The target was a Rap1a immunity protein domain-containing protein from a Gammaproteobacteria bacterium.

Target sequence: MRTALLLISLFFWSVGVDAQERPQVWDYGVKECRSFLAAFDGWESGVESGIAEYLRYRGWLSGLVTGLSLATDMDVLQGVEPDGALRRIRIYCDERPDDDYFTAVMNLMKQLNPPEN

Starting antibody Fv, numbered sequentially along each chain: VH: QVQLVQSGAEVKKPGASVKVSCKASGYTFTNYNIHWVRQAPGQGLEWMGWINPKSGNTNYAQKFQGRVTMTRDTSISTAYMELSRLRSDDTAVYYCARGSLLVSPYFIVYLDYWGQGTLVTVSS VL: DIQMTQSPSSLSASVGDRVTITCRASQSSSSGLNWYQQKPGKAPKLLIYAASNLASGVPSRFSGSGSGTDFTLTISSLQPEDFATYYCQQNYNSKYTFGQGTKVEIK

Here is the predicted structure of the unmutated complex.
């Protein structure tokens, strides 16, 4: 039932069809919020393995933000420093520990760049 | 409350330079790029470039590369566009506009607030 | 560079008419398309951003649709204040390109 009818309907439905898929997410972006929270707690407590893990999350964020800023010509964090951004992400993750880190980061950028009012 | 207020109209001779100012208020100036767009009489909108007020980085349309300089003074929330070696076909209204970002589901920049425009007339 | 072609270049319409303006990009991009309204002697005003989102204060008779290379601005019932020139705009590779404009005039 993968018929030519489906292909024909795609040609007739060019307007209003959302073809956008979730982007391929790699590395620390796919880790759950609960793993980020554990790293954040270890960093706050001064535990060496937690500090190392926290820095991996921060590095992932910084890399993504750099790429997005180049693509958009905008400071997507709106002046928030990386450590400040991670503190805000922690608040999101406290309420949604099963979300992935990528989703938490995207939520932060959405909050910092609200739609035109 | 967001406002962009531009400097007044100018009359210039060919070969001269003009510097148009754009004073921002009602938002954090350094968080949004300022775009410059011009419109010749009876013509459409033509993008000239942008400046990032935080870093001072610029990106110019190729047509204006080498003739346009965009600067800013963050202490007074003001952006500037200077166009040199003016020609009669540079006669236009010059607008500044603020670039805003829509994050989801896309990463789309749009120009949400515009200055009132500055007429620059180049005549011999 | 991306080129933006609007159709029609101008149109005449009566109050109450349904008006449709199209914008075609020379290549598909992941960026949405923005629409601006400009009345004579005035600065452009943001009308629609990211293809379909109404800017603040824009009446609901305005709508936008489309994706890929083909986009449409629709005014469901034209009002006297809607006689203006409309521009589409898209950015690609850090360049910002406007369509040539569509002038909507009173019949």
């Amino acid at each position: 039932m993968r018929t030519a009818l489906l292909l024909i309907s795609l040609f007739f439905w060019s307007v209003g069809v959302d073809a956008q898929e979730r982007p391929q997410v790699w590395d620390y972006g796919v880790k759950e919020c609960r793993s980020f929270l554990a790293a954040f707690d270890g960093w706050e407590s001064g535990v060496e393995s937690g500090i190392a893990e926290y820095l991996r999350y921060r590095g992932w964020l910084s890399g993504l933000v750099t790429g997005l800023s180049l693509a958009t010509d905008m400071d997507v964090l709106q002046g928030v420093e990386p450590d400040g951004a991670l503190r805000r992400i922690r608040i999101y993750c406290d309420e949604r520990p099963d979300d992935d880190y990528f989703t938490a980061v995207m939520n932060l950028m959405k909050q910092l760049n609200p739609p035109e009012n | 409350q967001v406002q962009l207020v531009q400097s007044g109209a100018e009359v210039k001779k060919p070969g001269a330079s003009v510097k148009v100012s754009c004073k921002a208020s009602g938002y954090t100036f350094t968080n949004y790029n300022i775009h410059w767009v011009r419109q010749a009489p009876g013509q459409g909108l033509e993008w000239m470039g942008w400046i990032n007020p935080k870093s001072g980085n610029t990106n110019y349309a190729q047509k204006f590369q080498g003739r346009v300089t965009m600067t800013r003074d963050t202490s007074i929330s003001t952006a500037y566009m200077e166009l040199s070696r003016l020609r009669s076909d540079d006669t236009a209204v010059y607008y500044c506009a603020r670039g805003s970002l829509l994050v989801s589901p896309y990463f789309i920049v749009y120009l949400d607030y515009w200055g009132q425009g500055t007429l620059v007339t180049v005549s011999s | 560079d991306i080129q933006m072609t609007q159709s029609p270049s101008s149109l005449s319409a009566s109050v109450g008419d349904r008006v449709t303006i199209t914008c075609r990009a020379s290549q598909s991009s992941s960026s949405g398309l923005n629409w601006y309204q400009q009345k004579p002697g005035k600065a452009p005003k943001l009308l629609i951003y990211a293809a379909s989102n109404l800017a603040s204060g824009v009446p609901s008779r305005f709508s936008g649709s489309g994706s890929g290379t083909d986009f449409t601005l629709t005014i469901s019932s034209l009002q006297p204040e809607d006689f203006a020139t409309y521009y589409c705009q898209q950015n690609y590779n850090s360049k910002y390109t406007f369509g040539q404009g569509t002038k909507v005039e009173i019949k």

Nothing here was tested at the bench: all structures and binding outcomes were computed.

Looking at light-chain p.Ser94Tyr, the predicted verdict on binding was unfavorable compared with the starting design, the initial reference. Ser94, in CDR-L3, had hydrogen-bonded to the target's Asp73, and the variant could not be placed reliably on the target. Tyrosine also carries a hydroxyl, but at the end of a long, rigid side chain, perhaps too far out to make the same bond.

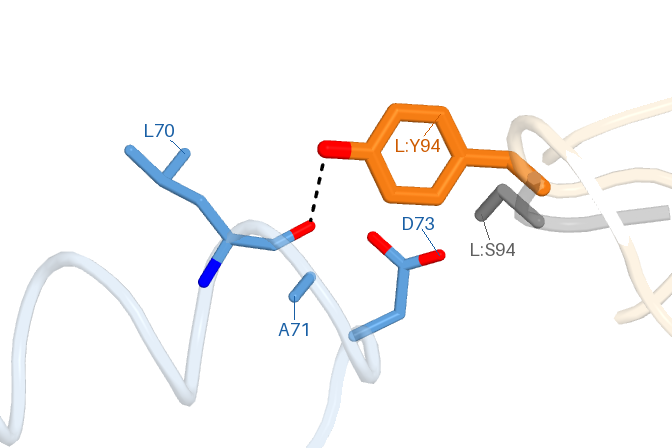
Light-chain p.Ser94Tyr near target Leu70, Ala71 and Asp73, with the old side chain in gray, the new one in orange and target residues in blue. Each close-up shows one of several predicted models, with close polar atoms joined by dashes; the description keeps to bonds found in a majority of the models.

Per the model, heavy-chain p.Trp50Tyr/p.Ser100Gly probably lowered affinity for the target. Trp50, in CDR-H2, had both leaned against and hydrogen-bonded to target Asp73, while Ser100, in CDR-H3, only grazed target Met74. The variant's binding geometry was uncertain. A smaller ring may have covered Asp73 less well, or glycine may have loosened the loop, but the paired mutations could not be judged separately.

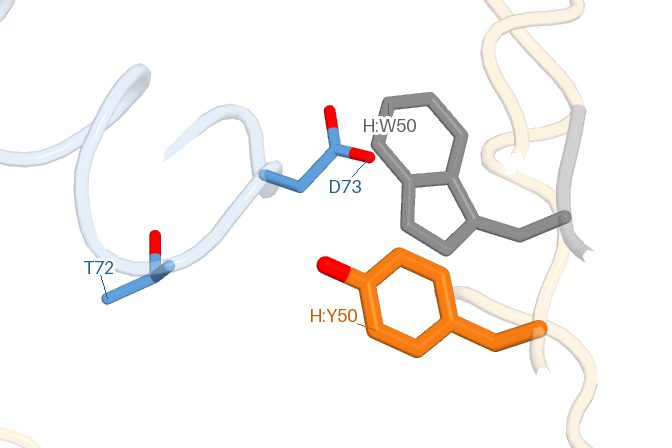
Heavy-chain p.Trp50Tyr beside target Thr72 and Asp73.

Heavy-chain p.Phe107Ile yielded a binder predicted to grip the target less firmly than the reference. Phe107, in CDR-H3, had rested against the target's helical residues Leu68, Thr72 and Met106. No dependable complex emerged with isoleucine. Since it is also hydrophobic, the patch seemed to need the reach or flat face of the phenyl ring as well.

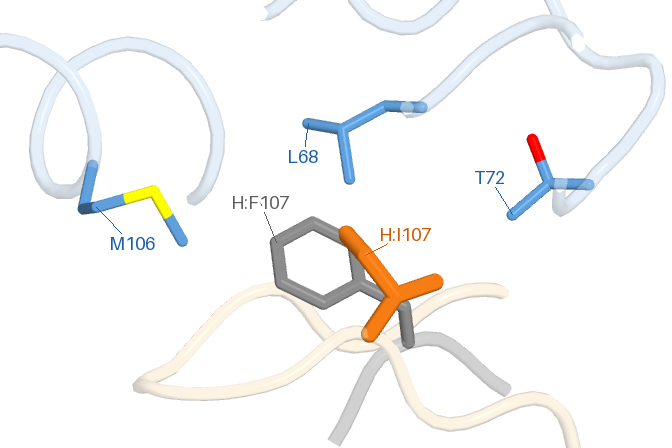
Heavy-chain p.Phe107Ile with target Leu68, Thr72 and Met106.

For heavy-chain p.Asp112Ser, the computed verdict was favorable, and this variant became the reference. Asp112, in CDR-H3, had sat against target Glu116, putting like charges side by side. Serine hydrogen-bonded to that glutamate instead, while heavy-chain Arg98 gained a salt bridge to it and heavy-chain Ser100 a hydrogen bond. Light-chain Ser56 gave up its backbone bond to Glu116. Relieving the repulsion plausibly let the glutamate settle among better partners.

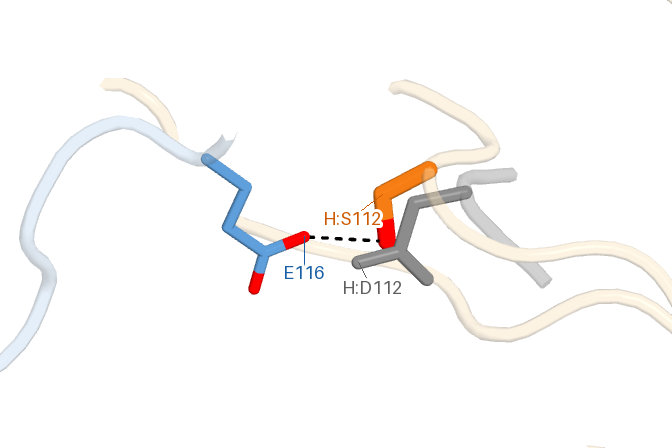
Heavy-chain p.Asp112Ser next to target Glu116.

According to the model, heavy-chain p.Leu101Tyr probably cut affinity sharply. Leu101, in CDR-H3, had nestled among target Thr72, Met74, Val76 and Asn113, and the tyrosine variant had no trustworthy placement. A site enclosing leucine so closely may have had little room for a longer ring with a polar tip.

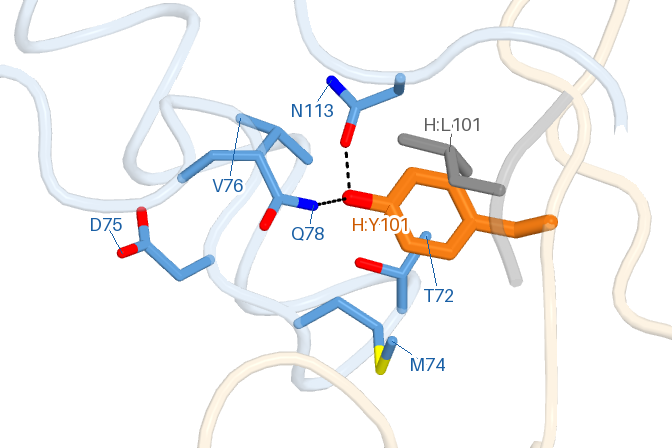
Heavy-chain p.Leu101Tyr amid target Thr72, Met74, Val76 and Asn113.

Heavy-chain p.Ser100Ile/p.Val103Gly gave a binder expected to hold the target far less firmly than the reference. Within CDR-H3, Ser100 had hydrogen-bonded to target Glu116, and Val103 had lain against target Met109, Lys110 and Asn113. The new complex could not be modelled with confidence. Isoleucine has no hydroxyl and glycine has no side chain to bury, so either mutation could have done the damage.

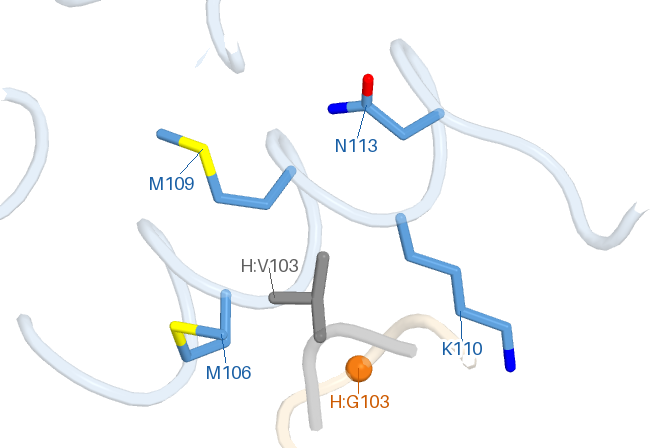
Heavy-chain p.Val103Gly facing target Met109, Lys110 and Asn113.

With heavy-chain p.Tyr32His/p.Tyr106Gly, the predicted verdict was strongly unfavorable. Tyr32, in CDR-H1, had pressed against target Met74 and Gln78, whereas Tyr106, in CDR-H3, made no lasting contact with the target. It was unclear how the variant would dock. The smaller, more polar histidine may have covered Met74 poorly, though this pair alone could not exclude an effect of glycine on loop shape.

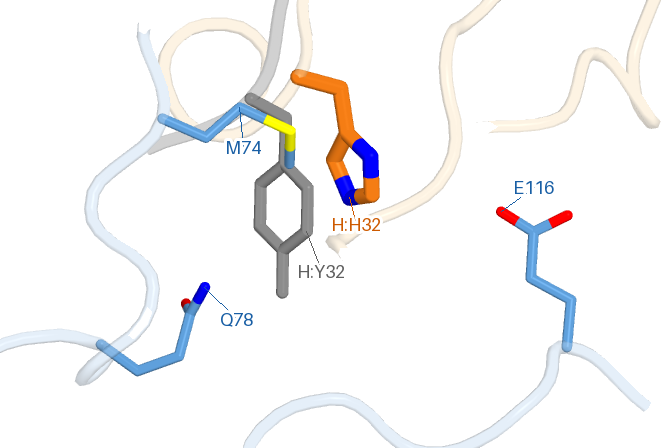
Heavy-chain p.Tyr32His near target Met74, Gln78 and Glu116.

The model indicated that heavy-chain p.Gly99Met/light-chain p.Ser94His probably boosted affinity, and both mutations entered the reference. Gly99, in CDR-H3, had only skimmed target Met74, but methionine made a real hydrophobic contact with it. His94 kept serine's hydrogen bond to target Asp73 and also laid its ring against that residue. Unlike the earlier tyrosine, histidine offers donors within a compact ring, which may explain its fit.

Elsewhere, hydrogen bonds formed from heavy-chain Tyr32 to target Gln78 and from light-chain Ser56 to target Asn117. Heavy-chain Ser112 lost its bond to Glu116, and heavy-chain Val109 its contact with Met74. Both mutations added contact, so neither could take sole credit.

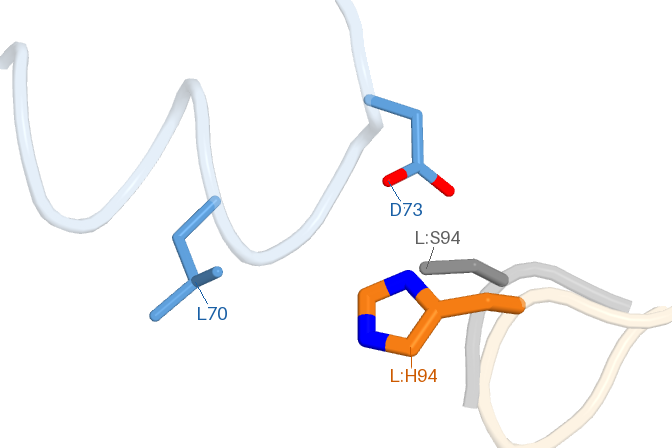
Light-chain p.Ser94His beside target Leu70 and Asp73.

Heavy-chain p.Ser112Ala produced a binder predicted to grip about as firmly as the reference, so serine stayed. Ser112 had by then simply rested against target Glu116. Ala112 hydrogen-bonded through its backbone to target Asn117, while light-chain Ser56 lost its bond to that residue. The hydroxyl thus appeared dispensable, suggesting that the earlier gain at this position came mainly from removing the negative charge.

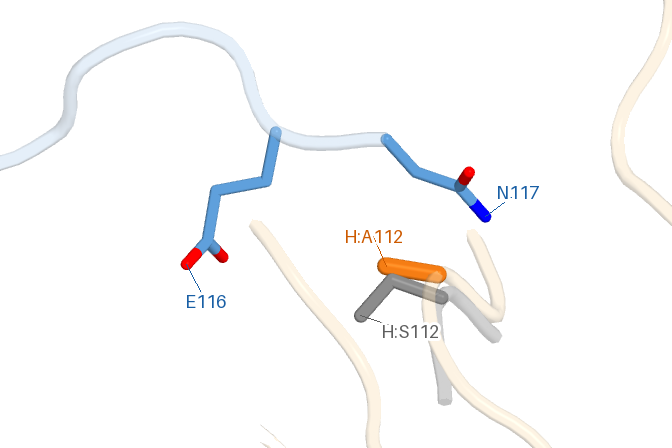
Heavy-chain p.Ser112Ala with target Glu116 and Asn117.

Looking at heavy-chain p.Pro105Asp, the modelled verdict was neutral, and the mutation was not kept. Pro105, in CDR-H3, had touched target Gln20, while aspartate found no consistent partner. Heavy-chain Met99 picked up contact with target Asp73, and heavy-chain Asn31 lost its hydrogen bond to target Gln78. The proline's contact seemed peripheral, and an aspartate left facing solvent would cost little.

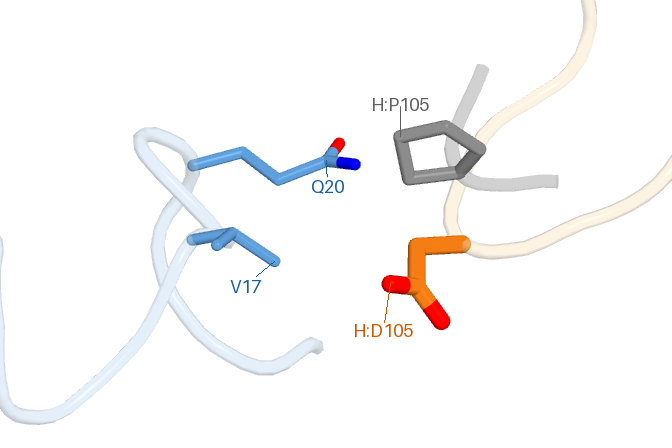
Heavy-chain p.Pro105Asp near target Val17 and Gln20.

Per the model, heavy-chain p.Ser100Gly/p.Phe107Tyr probably weakened binding greatly. Ser100 had touched and hydrogen-bonded to target Glu116, and Phe107 had sat against target Leu68, Met106 and Met109. The variant lacked a convincing bound structure. It removed a hydroxyl from a polar site and added one at a greasy site, and either could have been costly. Every variant that replaced Ser100 was predicted to bind worse, but each also carried another mutation.

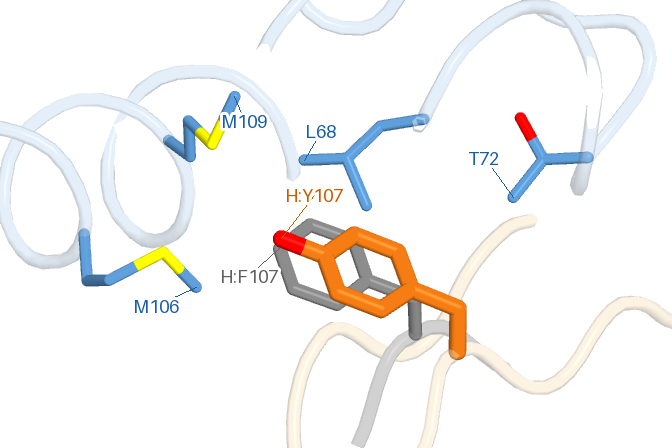
Heavy-chain p.Phe107Tyr among target Leu68, Met106 and Met109.

Heavy-chain p.Ser104His yielded a binder expected to hold on about as firmly as the reference, which remained unchanged. Ser104, in CDR-H3, had just brushed target Lys110, and histidine made fuller contact with it. Lying against a flexible, probably exposed lysine may have buried too little surface to matter.

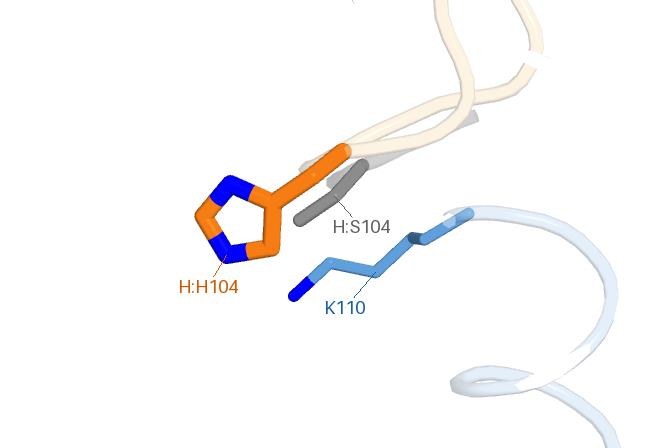
Heavy-chain p.Ser104His next to target Lys110.

For heavy-chain p.Leu102Gln, the predicted verdict was favorable, making this variant the new reference. Leu102, in CDR-H3, had made only glancing contact with target Pro115, and glutamine was similarly distant from Pro115 and Asn117. The new contacts arose elsewhere: heavy-chain Phe107 with target Val76, heavy-chain Tyr110 with target Asn117, and light-chain His94 with target Leu70. A polar residue may have suited this exposed spot and let its neighbors settle, though glutamine's own contacts did not explain the gain.

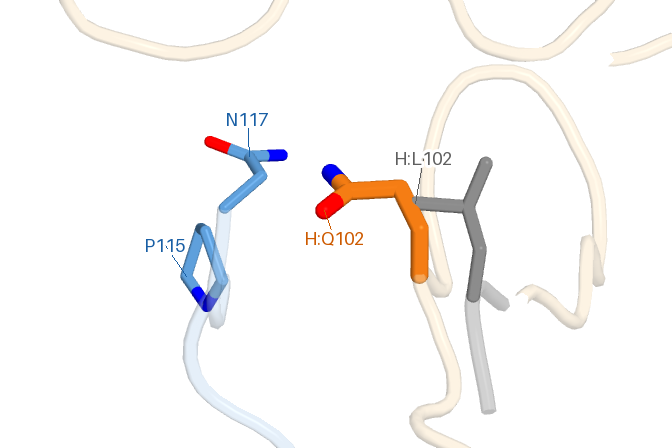
Heavy-chain p.Leu102Gln near target Pro115 and Asn117.

In the model, heavy-chain p.Tyr106Gly/p.Tyr113Phe probably raised affinity, and both CDR-H3 mutations were carried forward. Neither tyrosine nor glycine at position 106 engaged the target consistently, and Phe113 lay against target Glu116 just as Tyr113 had. The contacts therefore did not account for the improvement or show which mutation caused it. Since glycine was acceptable here, p.Tyr32His became the likelier cause of the earlier loss involving p.Tyr106Gly.

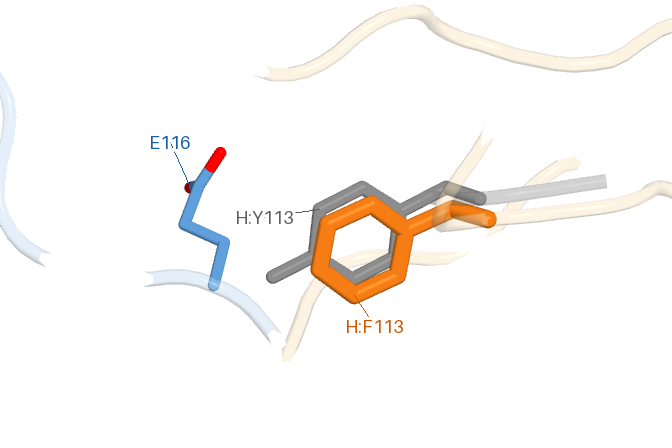
Heavy-chain p.Tyr113Phe beside target Glu116.

Light-chain p.Tyr49His gave a binder predicted to grip far less firmly than the reference. Tyr49, a framework residue, had only grazed target Asn117, and histidine made no persistent contact. Heavy-chain Tyr110 lost both its hydrogen bond and its close fit with Asn117, bonding instead to the backbone of target Glu116. Heavy-chain Tyr32 lost its bond to target Gln78, while light-chain Ser56 moved against Asn117. Tyr49 may have mattered mostly as a support for the residues holding the target's C-terminal tail.

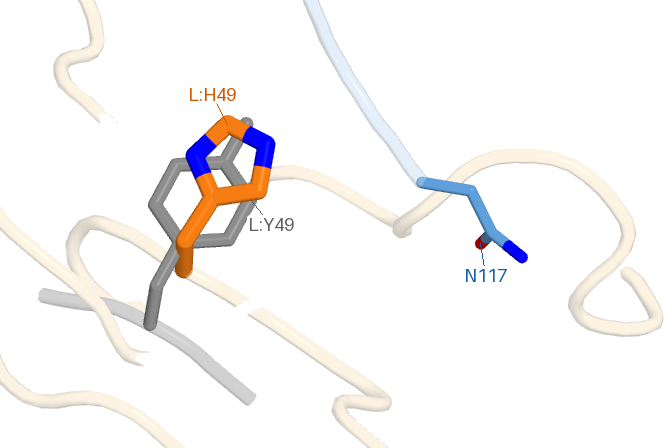
Light-chain p.Tyr49His near target Asn117.

Looking at heavy-chain p.Asn31Ser, the computed verdict was neutral, and asparagine was retained. Asn31, in CDR-H1, had touched and hydrogen-bonded to target Gln78, and serine preserved the bond with less contact. Heavy-chain Tyr32 lost its bond to Gln78, heavy-chain Val103 its contact with target Asn113, and light-chain Ala55 its contact with target Asn117. These losses apparently cost little, and a small polar side chain seemed sufficient here.

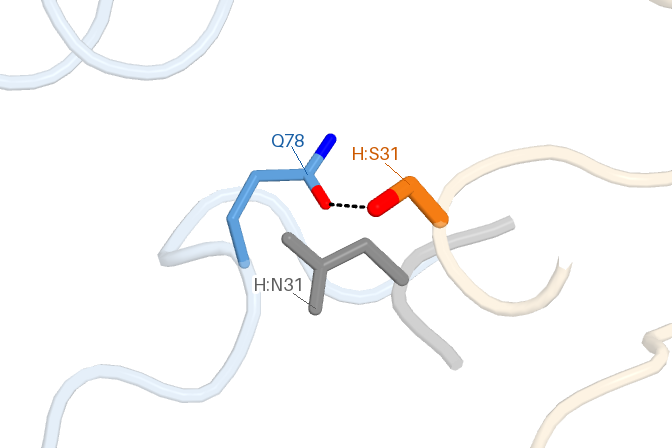
Heavy-chain p.Asn31Ser next to target Gln78.

The best design overall combined heavy-chain p.Gly99Met/p.Leu102Gln/p.Tyr106Gly/p.Asp112Ser/p.Tyr113Phe with light-chain p.Ser94His. It was predicted to bind far better than the starting design, with moderate confidence in its modelled interface.

Final sequence: VH: QVQLVQSGAEVKKPGASVKVSCKASGYTFTNYNIHWVRQAPGQGLEWMGWINPKSGNTNYAQKFQGRVTMTRDTSISTAYMELSRLRSDDTAVYYCARMSLQVSPGFIVYLSFWGQGTLVTVSS VL: DIQMTQSPSSLSASVGDRVTITCRASQSSSSGLNWYQQKPGKAPKLLIYAASNLASGVPSRFSGSGSGTDFTLTISSLQPEDFATYYCQQNYNHKYTFGQGTKVEIK

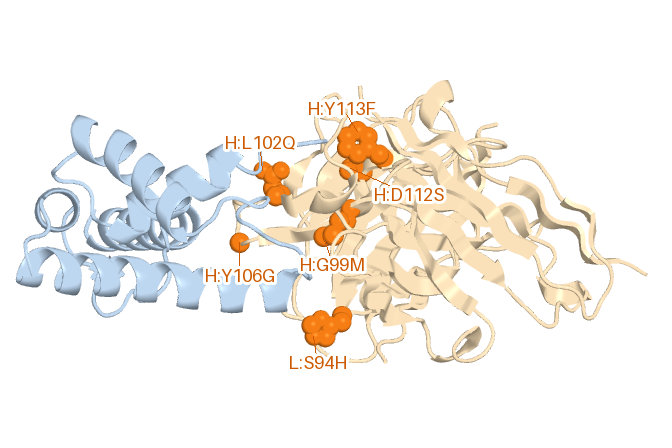
The whole final complex, with the target in pale blue, the binder in pale orange and side chains that differ from the start as orange spheres.

For this target, the predictions favored closely fitted hydrophobic side chains in heavy-chain CDR-H3. Leu101 filled the site lined by target Thr72, Met74, Val76 and Asn113, and Phe107 covered target Leu68, Met106 and Met109. Val103 against target Met109 and Lys110, and Met99 against target Met74, extended this surface, although both were varied only in pairs.

Around that core, the predictions favored donors and positive charges facing the target's acidic residues. Asp73 was met by heavy-chain Asn33 and Trp50 and light-chain His94, Asp75 by heavy-chain Lys54, and Glu116 by heavy-chain Arg98 and Ser100, with a small, uncharged residue at heavy-chain 112. Target Gln78 suited hydrogen-bonding partners at heavy-chain 31 and 32, and target Asn117 suited heavy-chain Tyr110 with light-chain Tyr49 nearby. At the rim, glutamine was preferred to leucine at heavy-chain 102, while heavy-chain 104 and 105 tolerated the changes tried.

The predictions argued against a negative charge beside target Glu116, tyrosine at heavy-chain 101 or light-chain 94, isoleucine at heavy-chain 107, and histidine at light-chain 49. More tentatively, they also favored leaving heavy-chain Tyr32, Trp50, Ser100 and Val103 intact.